User: The target is a COG4315 family predicted lipoprotein from Cytophagales, possibly just one domain: MGKTLYGFKNDKFNKNNYTNQNAAHDAVWPIYETDQIVVPSTLDKNNFGSITLFGKKQLTYKGWPLYYFDQDGNTRGANKGISFPRAGVWPVVNKDIAAAPQ
The starting antibody Fv is: VH: EVKLVESGGGLVKPGGSLKLSCAASGFTVDNYETSWVRQTADKRLEWVASILMANMEYYSGSVKGRFTISRDIARNILYLQMSSLRSEDTAMYYCARSSFKGVYLIYWGQGTLVTVSA VL: DVVVTQTPLSLPVSLGDQASISCRSSQSVVLSNGNNAFEWYLQKPGQSPKLLIYKVSNRASGVPDRFSGSGSGTDFTLKISRVEAEDLGVYYCFQRGSETDTFGGGTKLEIK

Predicted starting complex, target first:
């Protein structure tokens, strides 16, 4: 898979503060569901976890709930979410990201 | 059809308070960045505040600590609570909505006038 | 704070002339992926501002191709290749920052 993964600035360790079950809202930043087979190869395999969210399991990395950005589409390496809606709201998750705050 | 209608402007004394409303239709306010922008009599524009999806709030330095942006999702209304008003806050206040694709102010209301005068 | 300096403040033209408006920001807001949060707005008399250009050079829907935007880093330009009467008004550049946004001071495009 080569799609960019994001965290949300207002999330906490293993807590999703974005997703609210409004379909149009949630579709902008879809969760990375753990039922997806491919695990990002650029991340440390020992730092994954999961949370349960409205009957689905969302993958986490160092406690950050993981998301895609809808406008990236399926394009490998697209990272349009680093500036949408503003820089710093949706940081890219990389191997060395600091753990999500408690 | 996207529509934004501001209300609540008026004459207020320095140090006073006023709450502006922006009734939105054609979209839900929790799905878009929405903003207040003001225009002074000399035609200068100043961004005032924005509220992002998931309720992150940003303020210009000129209003931070005095103004609060908020929204009522159930009623689909954006608010600006203004406190400690000064004469330099006198302006036409517009609400505006971003584009879903571009993070820019594509829809604007017609504005509501706030006059701060002794 | 990011400061955006817009020049000129007043731009008198004859119809059919080319017009050029410049903005310079005190800090670059281009992110590593090349996204630029820089926009141009036009306010015609008696109207609310309207988006002309987004992401430096993209025309908004319905904007004629005589309008073009360019620039990078801290320097940005709006050009009108042939000014028409409907283009008269005040032009503003606008820079989206990480926590604050900034308008330029405005340029009044008017007939000589």
């Amino acid at each position: 898979m080569g799609k960019t993964l994001y965290g949300f600035k207002n999330d906490k360790f293993n807590k999703n503060n974005y997703t609210n079950q409004n379909a149009a809202h949630d579709a902008v930043w879809p969760i990375y569901e753990t039922d997806q087979i491919v695990v990002p190869s650029t991340l440390d395999k020992n730092n994954f976890g999961s949370i349960t969210l409205f009957g689905k399991k969302q993958l986490t990395y160092k406690g950050w709930p993981l998301y895609y950005f809808d406008q990236d589409g399926n394009t490998r390496g697209a990272n349009k979410g680093i500036s949408f809606p503003r820089a710093g709201v949706w940081p890219v998750v990389n191997k060395d990201i600091a753990a999500a705050p408690q | 059809e996207v529509k934004l209608v501001e209300s609540g402007g008026g004459l207020v004394k320095p140090g006073g308070s006023l709450k502006l409303s922006c009734a939105a239709s054609g979209f839900t306010v929790d799905n878009y960045e929405t903003s207040w922008v003001r225009q002074t009599a000399d035609k200068r524009l100043e961004w005032v505040a924005s509220i992002l999806m998931a309720n992150m709030e940003y303020y210009s330095g000129s209003v931070k600590g005095r103004f609060t942006i908020s929204r009522d999702i159930a009623r689909n209304i954006l608010y600006l609570q203004m406190s400690s008003l000064r004469s330099e806050d006198t302006a036409m206040y517009y609400c505006a909505r971003s584009s879903f694709k571009g993070v820019y102010l594509i829809y604007w209301g017609q504005g509501t006038l706030v006059t701060v005068s002794a | 704070d990011v400061v955006v300096t817009q020049t000129p403040l007043s731009l008198p033209v004859s119809l059919g002339d080319q017009a050029s408006i410049s903005c310079r920001s005190s800090q670059s807001v281009v992110l590593s992926n090349g996204n630029n949060a820089f926009e141009w707005y036009l306010q015609k008399p008696g109207q609310s501002p309207k988006l002309l250009i987004y992401k430096v050079s993209n025309r908004a829907s319905g904007v004629p191709d005589r309008f073009s935007g360019s620039g990078s880093g801290t320097d940005f330009t709006l050009k009108i290749s042939r000014v028409e009467a409907e283009d008269l008004g005040v032009y503003y550049c606008f820079q989206r920052g990480s926590e604050t946004d900034t308008f330029g001071g405005g340029t009044k495009l008017e007939i000589k």
Where do they meet?

Expert: Every structure and outcome here is computed, not measured. Numbering is sequential along each chain; antibody residues are labelled heavy or light, and unlabelled ones are the target's. The site centres on the loop around R86, which forms salt bridges with heavy E33 and light D101. Heavy CDR-H2 rests against F8, F84, P85 and V89.

User: Heavy M53 touches F84, heavy M56 touches F8, K9, N10 and V89, light N33 meets I82, and light S98 grazes R86 and A87. Would heavy M53F + heavy M56L + light N33G + light S98K help or hurt?

Expert: Help, by prediction, so this candidate becomes the reference. Heavy F53 settles against F8, Y18, P85 and W90, heavy L56 keeps F8 and N10, and both light replacements make only glancing contact. Heavy N31 gains a hydrogen bond to N20. A ring plausibly suits that aromatic cluster, though no substitution can be credited alone.

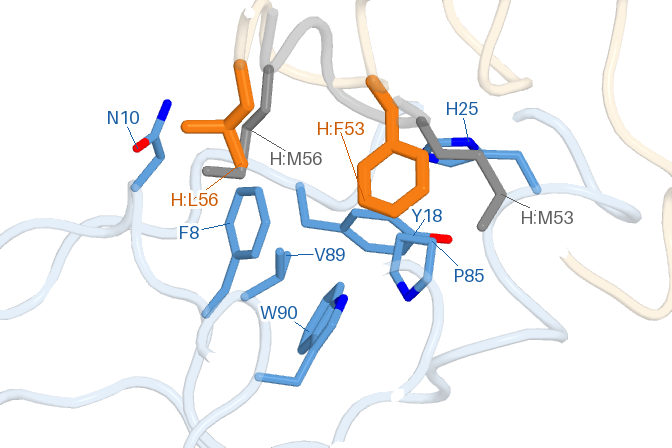
Heavy M53F + heavy M56L near F8, Y18 and W90, with old side chains gray, new ones orange and target residues blue. Throughout, dashed lines are the polar contacts of just the one model drawn; only those that persist from model to model count as bonds in the text.

User: Heavy K101 hydrogen-bonds to Q71 through its backbone. How does heavy K101R affect complex formation?

Expert: It is predicted to leave it about unchanged, and the reference stays. Arginine keeps that bond and adds a salt bridge to D70, to no apparent benefit.

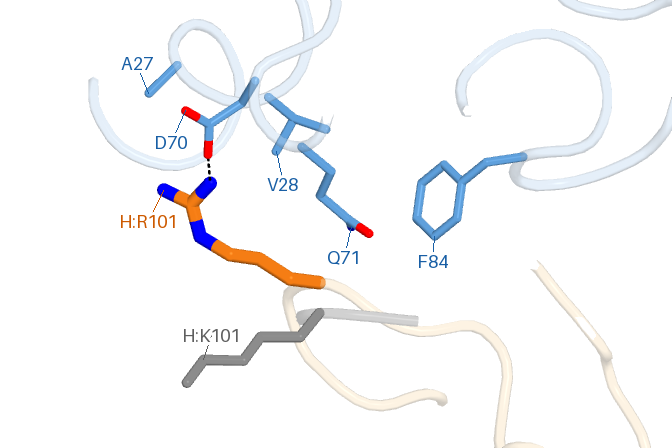
Heavy K101R near D70, Q71 and F84.

User: Heavy V103 lies against F84 and P85, and light E99 brushes R86. Is heavy V103L + light E99D the better binder?

Expert: Yes, predicted better, and it is the new reference. Heavy L103 has no lasting contact, light D99 still only brushes R86, and heavy K101 loses its Q71 bond. However, heavy F100 now reaches H25 and heavy Y104 reaches P85, so the gain may come from CDR-H3 resettling.

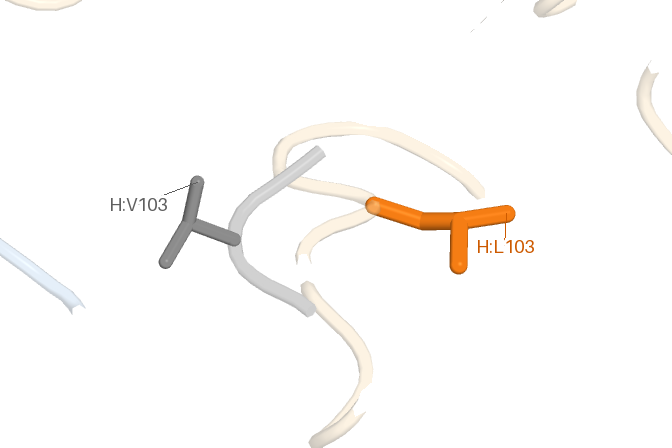
Heavy V103L, with the old binder laid onto the new pose and no target residue near enough to draw.

User: Light S32 skims N79, I82 and S83, and light D99 skims R86. Would light S32K + light D99T help or hurt?

Expert: Hurt badly, with no reliable complex predicted. Adding positive charge near K80 while removing negative charge near R86 may be responsible.

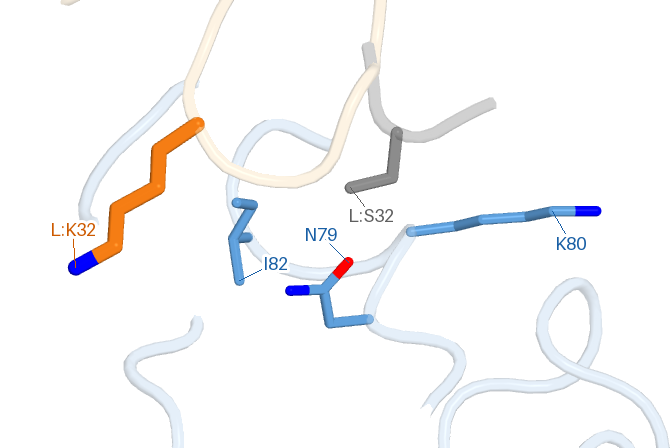
Light S32K, laid onto the reference pose, near N79, K80 and I82.

User: Heavy D30 grazes N20 and H25. Light R96 hydrogen-bonds to the P85 backbone and lies against R86 despite their like charges. What does heavy D30T + light R96F do to complex formation?

Expert: It is predicted to be strongly disfavoured, with no convincing docking. Phenylalanine removes the repulsion but cannot make that hydrogen bond, which may matter more. Heavy T30 could also contribute.

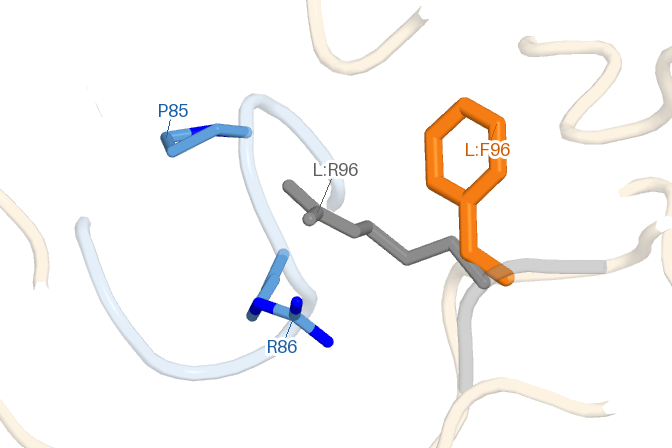
Light R96F near P85 and R86.

User: Heavy K101 now only brushes Q71 and F84. Is heavy K101R the better binder on this reference?

Expert: No, predicted far worse. The D70 salt bridge forms again and heavy L103 meets F84 and P85, but heavy Y104 leaves P85 and light K55 loses a hydrogen bond to Q71. Arginine's cost seems to depend on the surrounding loop arrangement.

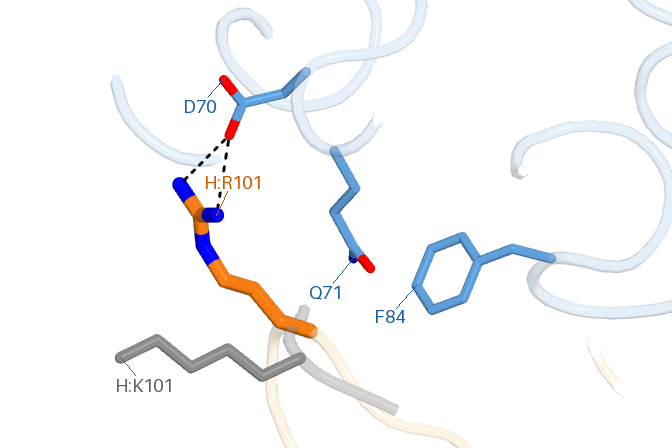
Heavy K101R beside D70, Q71 and F84.

User: Heavy N31 hydrogen-bonds to N20 and touches N22 and H25. Would heavy N31D help or hurt?

Expert: It is predicted to hurt greatly, leaving no dependable binding mode. The shape hardly changes, and the contacts offer no clear explanation.

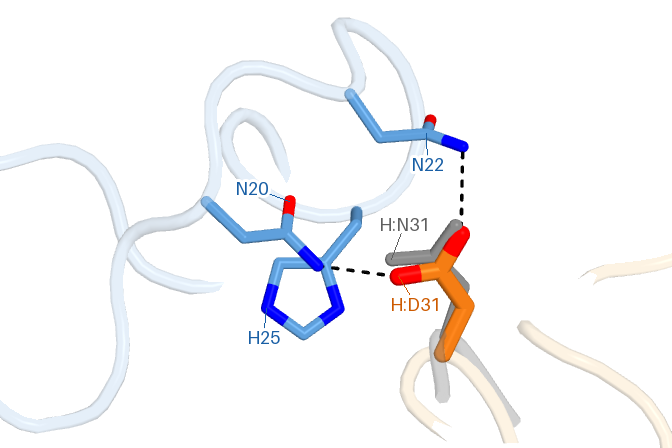
Heavy N31D near N20, N22 and H25.

User: Heavy F53 sits among F8, Y18, H25, P85 and W90. What does heavy F53Y mean for complex formation?

Expert: It is predicted to be favoured, and this candidate becomes the reference. Tyrosine keeps all those neighbours and adds a hydrogen bond to W90. Its hydroxyl probably satisfies a polar group within an otherwise largely nonpolar pocket.

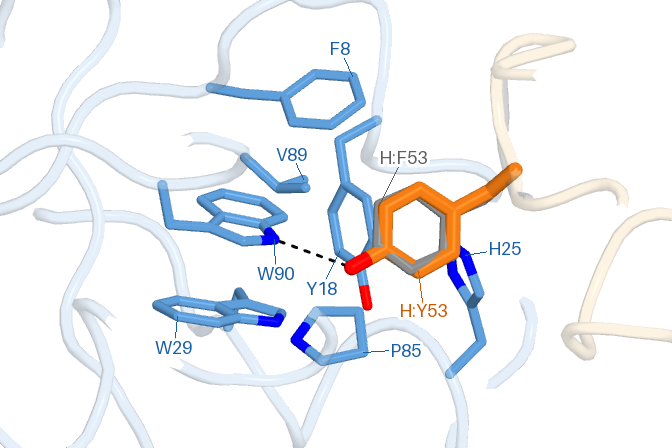
Heavy F53Y among F8, Y18, H25, P85 and W90.

User: Heavy Y53 fills that pocket, heavy G102 grazes F84, light S32 touches I82, and light G33 grazes N79. Is heavy Y53F + heavy G102H + light S32L + light G33D the better binder?

Expert: No, predicted much worse. The W90 hydrogen bond disappears, as does light K55's bond to Q71. Light L32 meets K80 and F84, while heavy H102 and light D33 add little contact. Replacing the flexible glycines may also strain the loops.

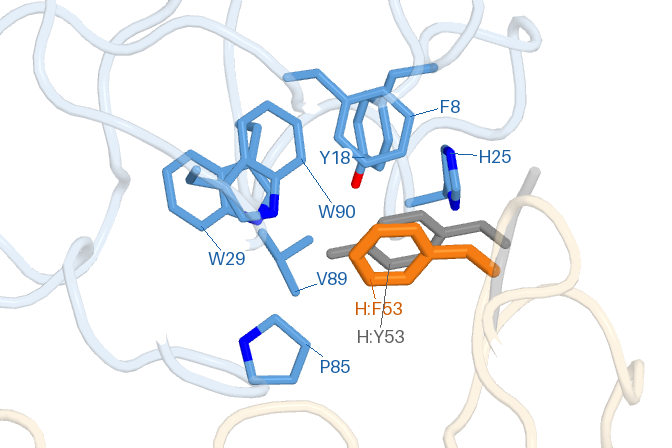
Heavy Y53F near F8, Y18 and W90.

User: Heavy L52 rests on P85 and V89, and heavy K101 brushes Q71 and F84. Would heavy L52Y + heavy K101R help or hurt?

Expert: Hurt considerably, the prediction says. Heavy Y52 trades V89 for F84, and heavy R101 reaches D70, but heavy N31 and heavy A54 lose hydrogen bonds to N20 and N10. The larger ring may displace its neighbours, though arginine alone was already costly.

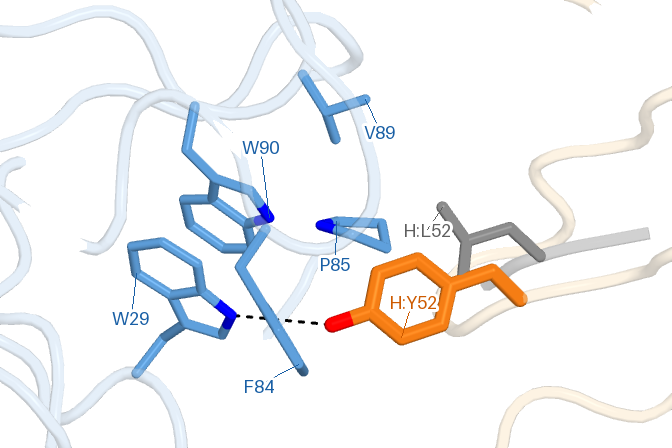
Heavy L52Y near F84, P85 and V89.

User: Heavy N31 still contacts N20, N22 and H25. How does heavy N31D affect complex formation with heavy Y53 present?

Expert: It is predicted to make little difference, so the reference holds. Aspartate keeps those contacts and also hydrogen-bonds to N22. The earlier failure may therefore reflect a more fragile pose rather than intolerance of charge.

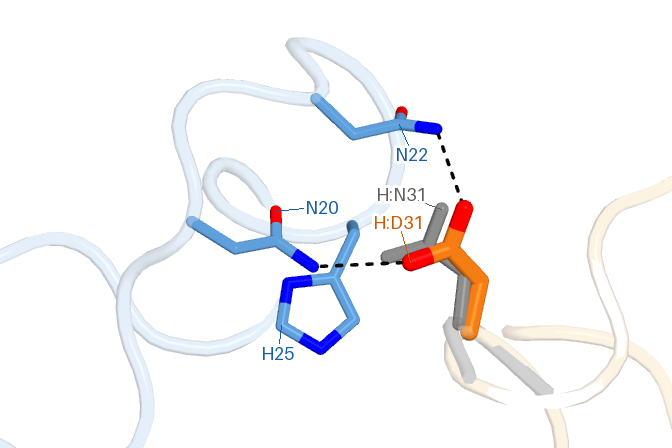
Heavy N31D beside N20, N22 and H25.

User: Heavy L52 covers P85 and V89, and heavy Y53 bonds to W90. Is heavy L52Y + heavy Y53F the better binder?

Expert: No, predicted far worse, without a credible complex. Extra bulk beside P85 and the missing hydroxyl may together unseat CDR-H2.

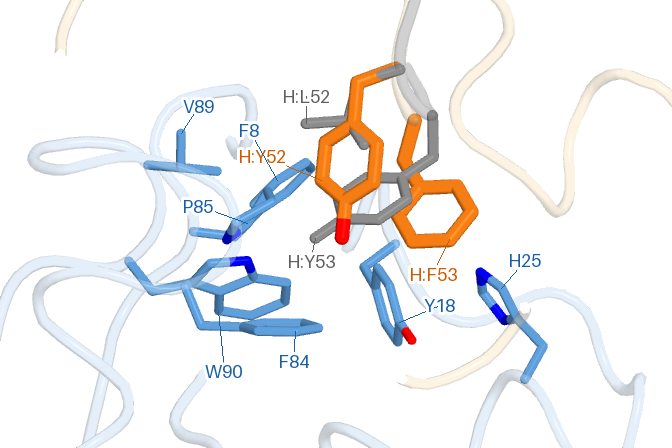
Heavy L52Y + heavy Y53F near F84, P85 and W90.

User: Heavy Y53 bonds to W90, heavy K101 and light N35 both skim Q71 and F84, and light K98 touches A87. Would heavy Y53F + heavy K101R + light N35I + light K98S help or hurt?

Expert: Hurt, and by a wide predicted margin. Heavy F53 stays in the pocket without the hydrogen bond, heavy R101 pairs with D70, light I35 makes no stable contact, and light S98 only grazes R86 and A87. Earlier candidates make both heavy substitutions likely contributors.

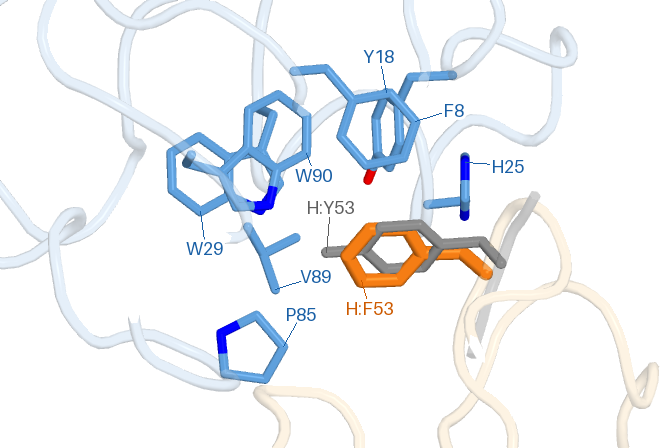
Heavy Y53F among F8, H25, V89 and W90.

User: Heavy E33 pairs with R86, heavy Y53 bonds to W90, heavy Y104 bonds to the P85 backbone, and light K98 touches A87. How does complex formation fare with heavy E33P + heavy Y53F + heavy Y104E + light K98S?

Expert: It is predicted to be heavily disfavoured, and no trustworthy pose emerges. Proline cannot pair with R86, and both tyrosines are gone, so several likely anchors vanish together.

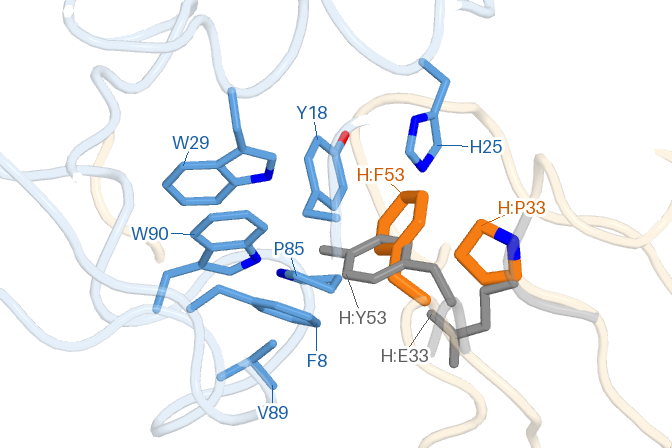
Heavy E33P + heavy Y53F, laid onto the reference pose, near F8, P85 and W90.

User: Heavy Y53 occupies its pocket, heavy L56 touches F8, K9 and N10, heavy F100 covers A24, H25 and V28, and light T100 grazes R86. Is heavy Y53F + heavy L56Y + heavy F100P + light T100S the better binder?

Expert: No, predicted much worse, again with no well-defined complex. Proline may distort CDR-H3 and tyrosine may crowd F8, but the effects cannot be separated.

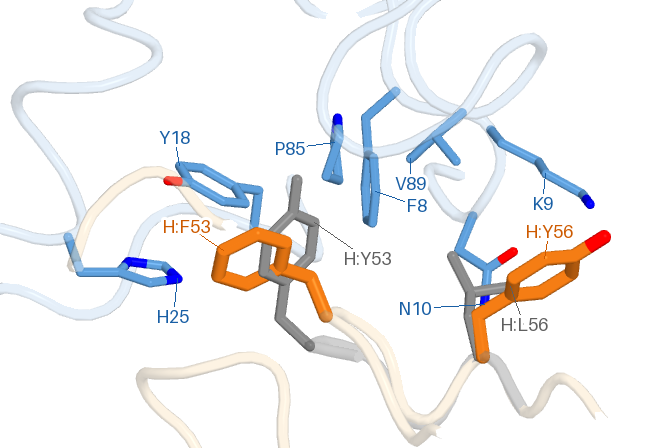
Heavy Y53F + heavy L56Y, laid onto the reference pose, near F8, K9 and N10.

User: Heavy F100 lies along A24, H25 and V28. Would heavy F100I help or hurt?

Expert: Neither, really, by prediction, so the reference stands. Isoleucine keeps only V28, and the bonds from light K55 to Q71 and light G97 to R86 are lost. Heavy N31 gains a hydrogen bond to H25 and light L31 meets S83, perhaps compensating.

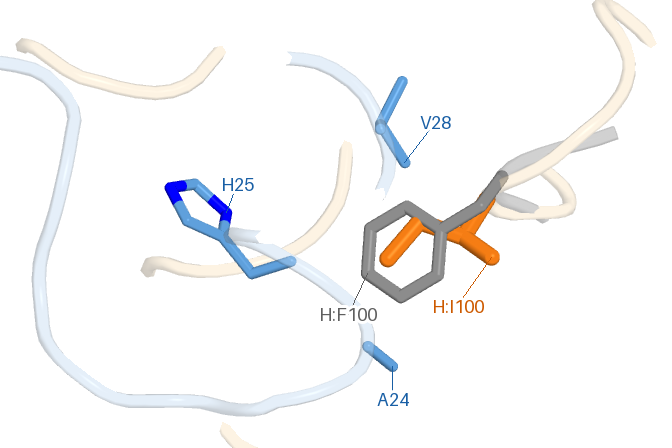
Heavy F100I near A24, H25 and V28.

User: Which design is best overall?

Expert: The one carrying heavy M53Y + heavy M56L + heavy V103L + light N33G + light S98K + light E99D. It is predicted to bind far better than the start, with moderate confidence in its interface: VH: EVKLVESGGGLVKPGGSLKLSCAASGFTVDNYETSWVRQTADKRLEWVASILYANLEYYSGSVKGRFTISRDIARNILYLQMSSLRSEDTAMYYCARSSFKGLYLIYWGQGTLVTVSA VL: DVVVTQTPLSLPVSLGDQASISCRSSQSVVLSGGNNAFEWYLQKPGQSPKLLIYKVSNRASGVPDRFSGSGSGTDFTLKISRVEAEDLGVYYCFQRGKDTDTFGGGTKLEIK

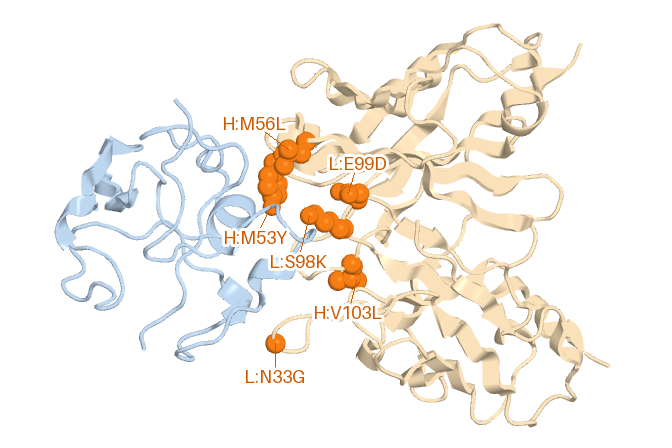
The whole complex, with the target pale blue, the binder pale orange and changed side chains as orange spheres.

User: What does this target want from a binder?

Expert: The predictions most clearly favour tyrosine at heavy 53, packing among F8, Y18, H25 and P85 and hydrogen-bonding to W90. The best design also holds R86 with acidic heavy E33 and light D101, and the P85 backbone with hydrogen bonds from heavy Y104 and light R96, though none of these is tested alone. Leucines at heavy 52 and 56 flank the pocket. Heavy 100 accepts phenylalanine or isoleucine against V28, and heavy 31 accepts asparagine or, with heavy Y53 present, aspartate.

The predictions argue against arginine at heavy 101, whose D70 salt bridge never brings a gain. Less certainly, since these appear only in combinations, they disfavour tyrosine at heavy 52 or 56, proline at heavy 33 or 100, and added positive charge near K80.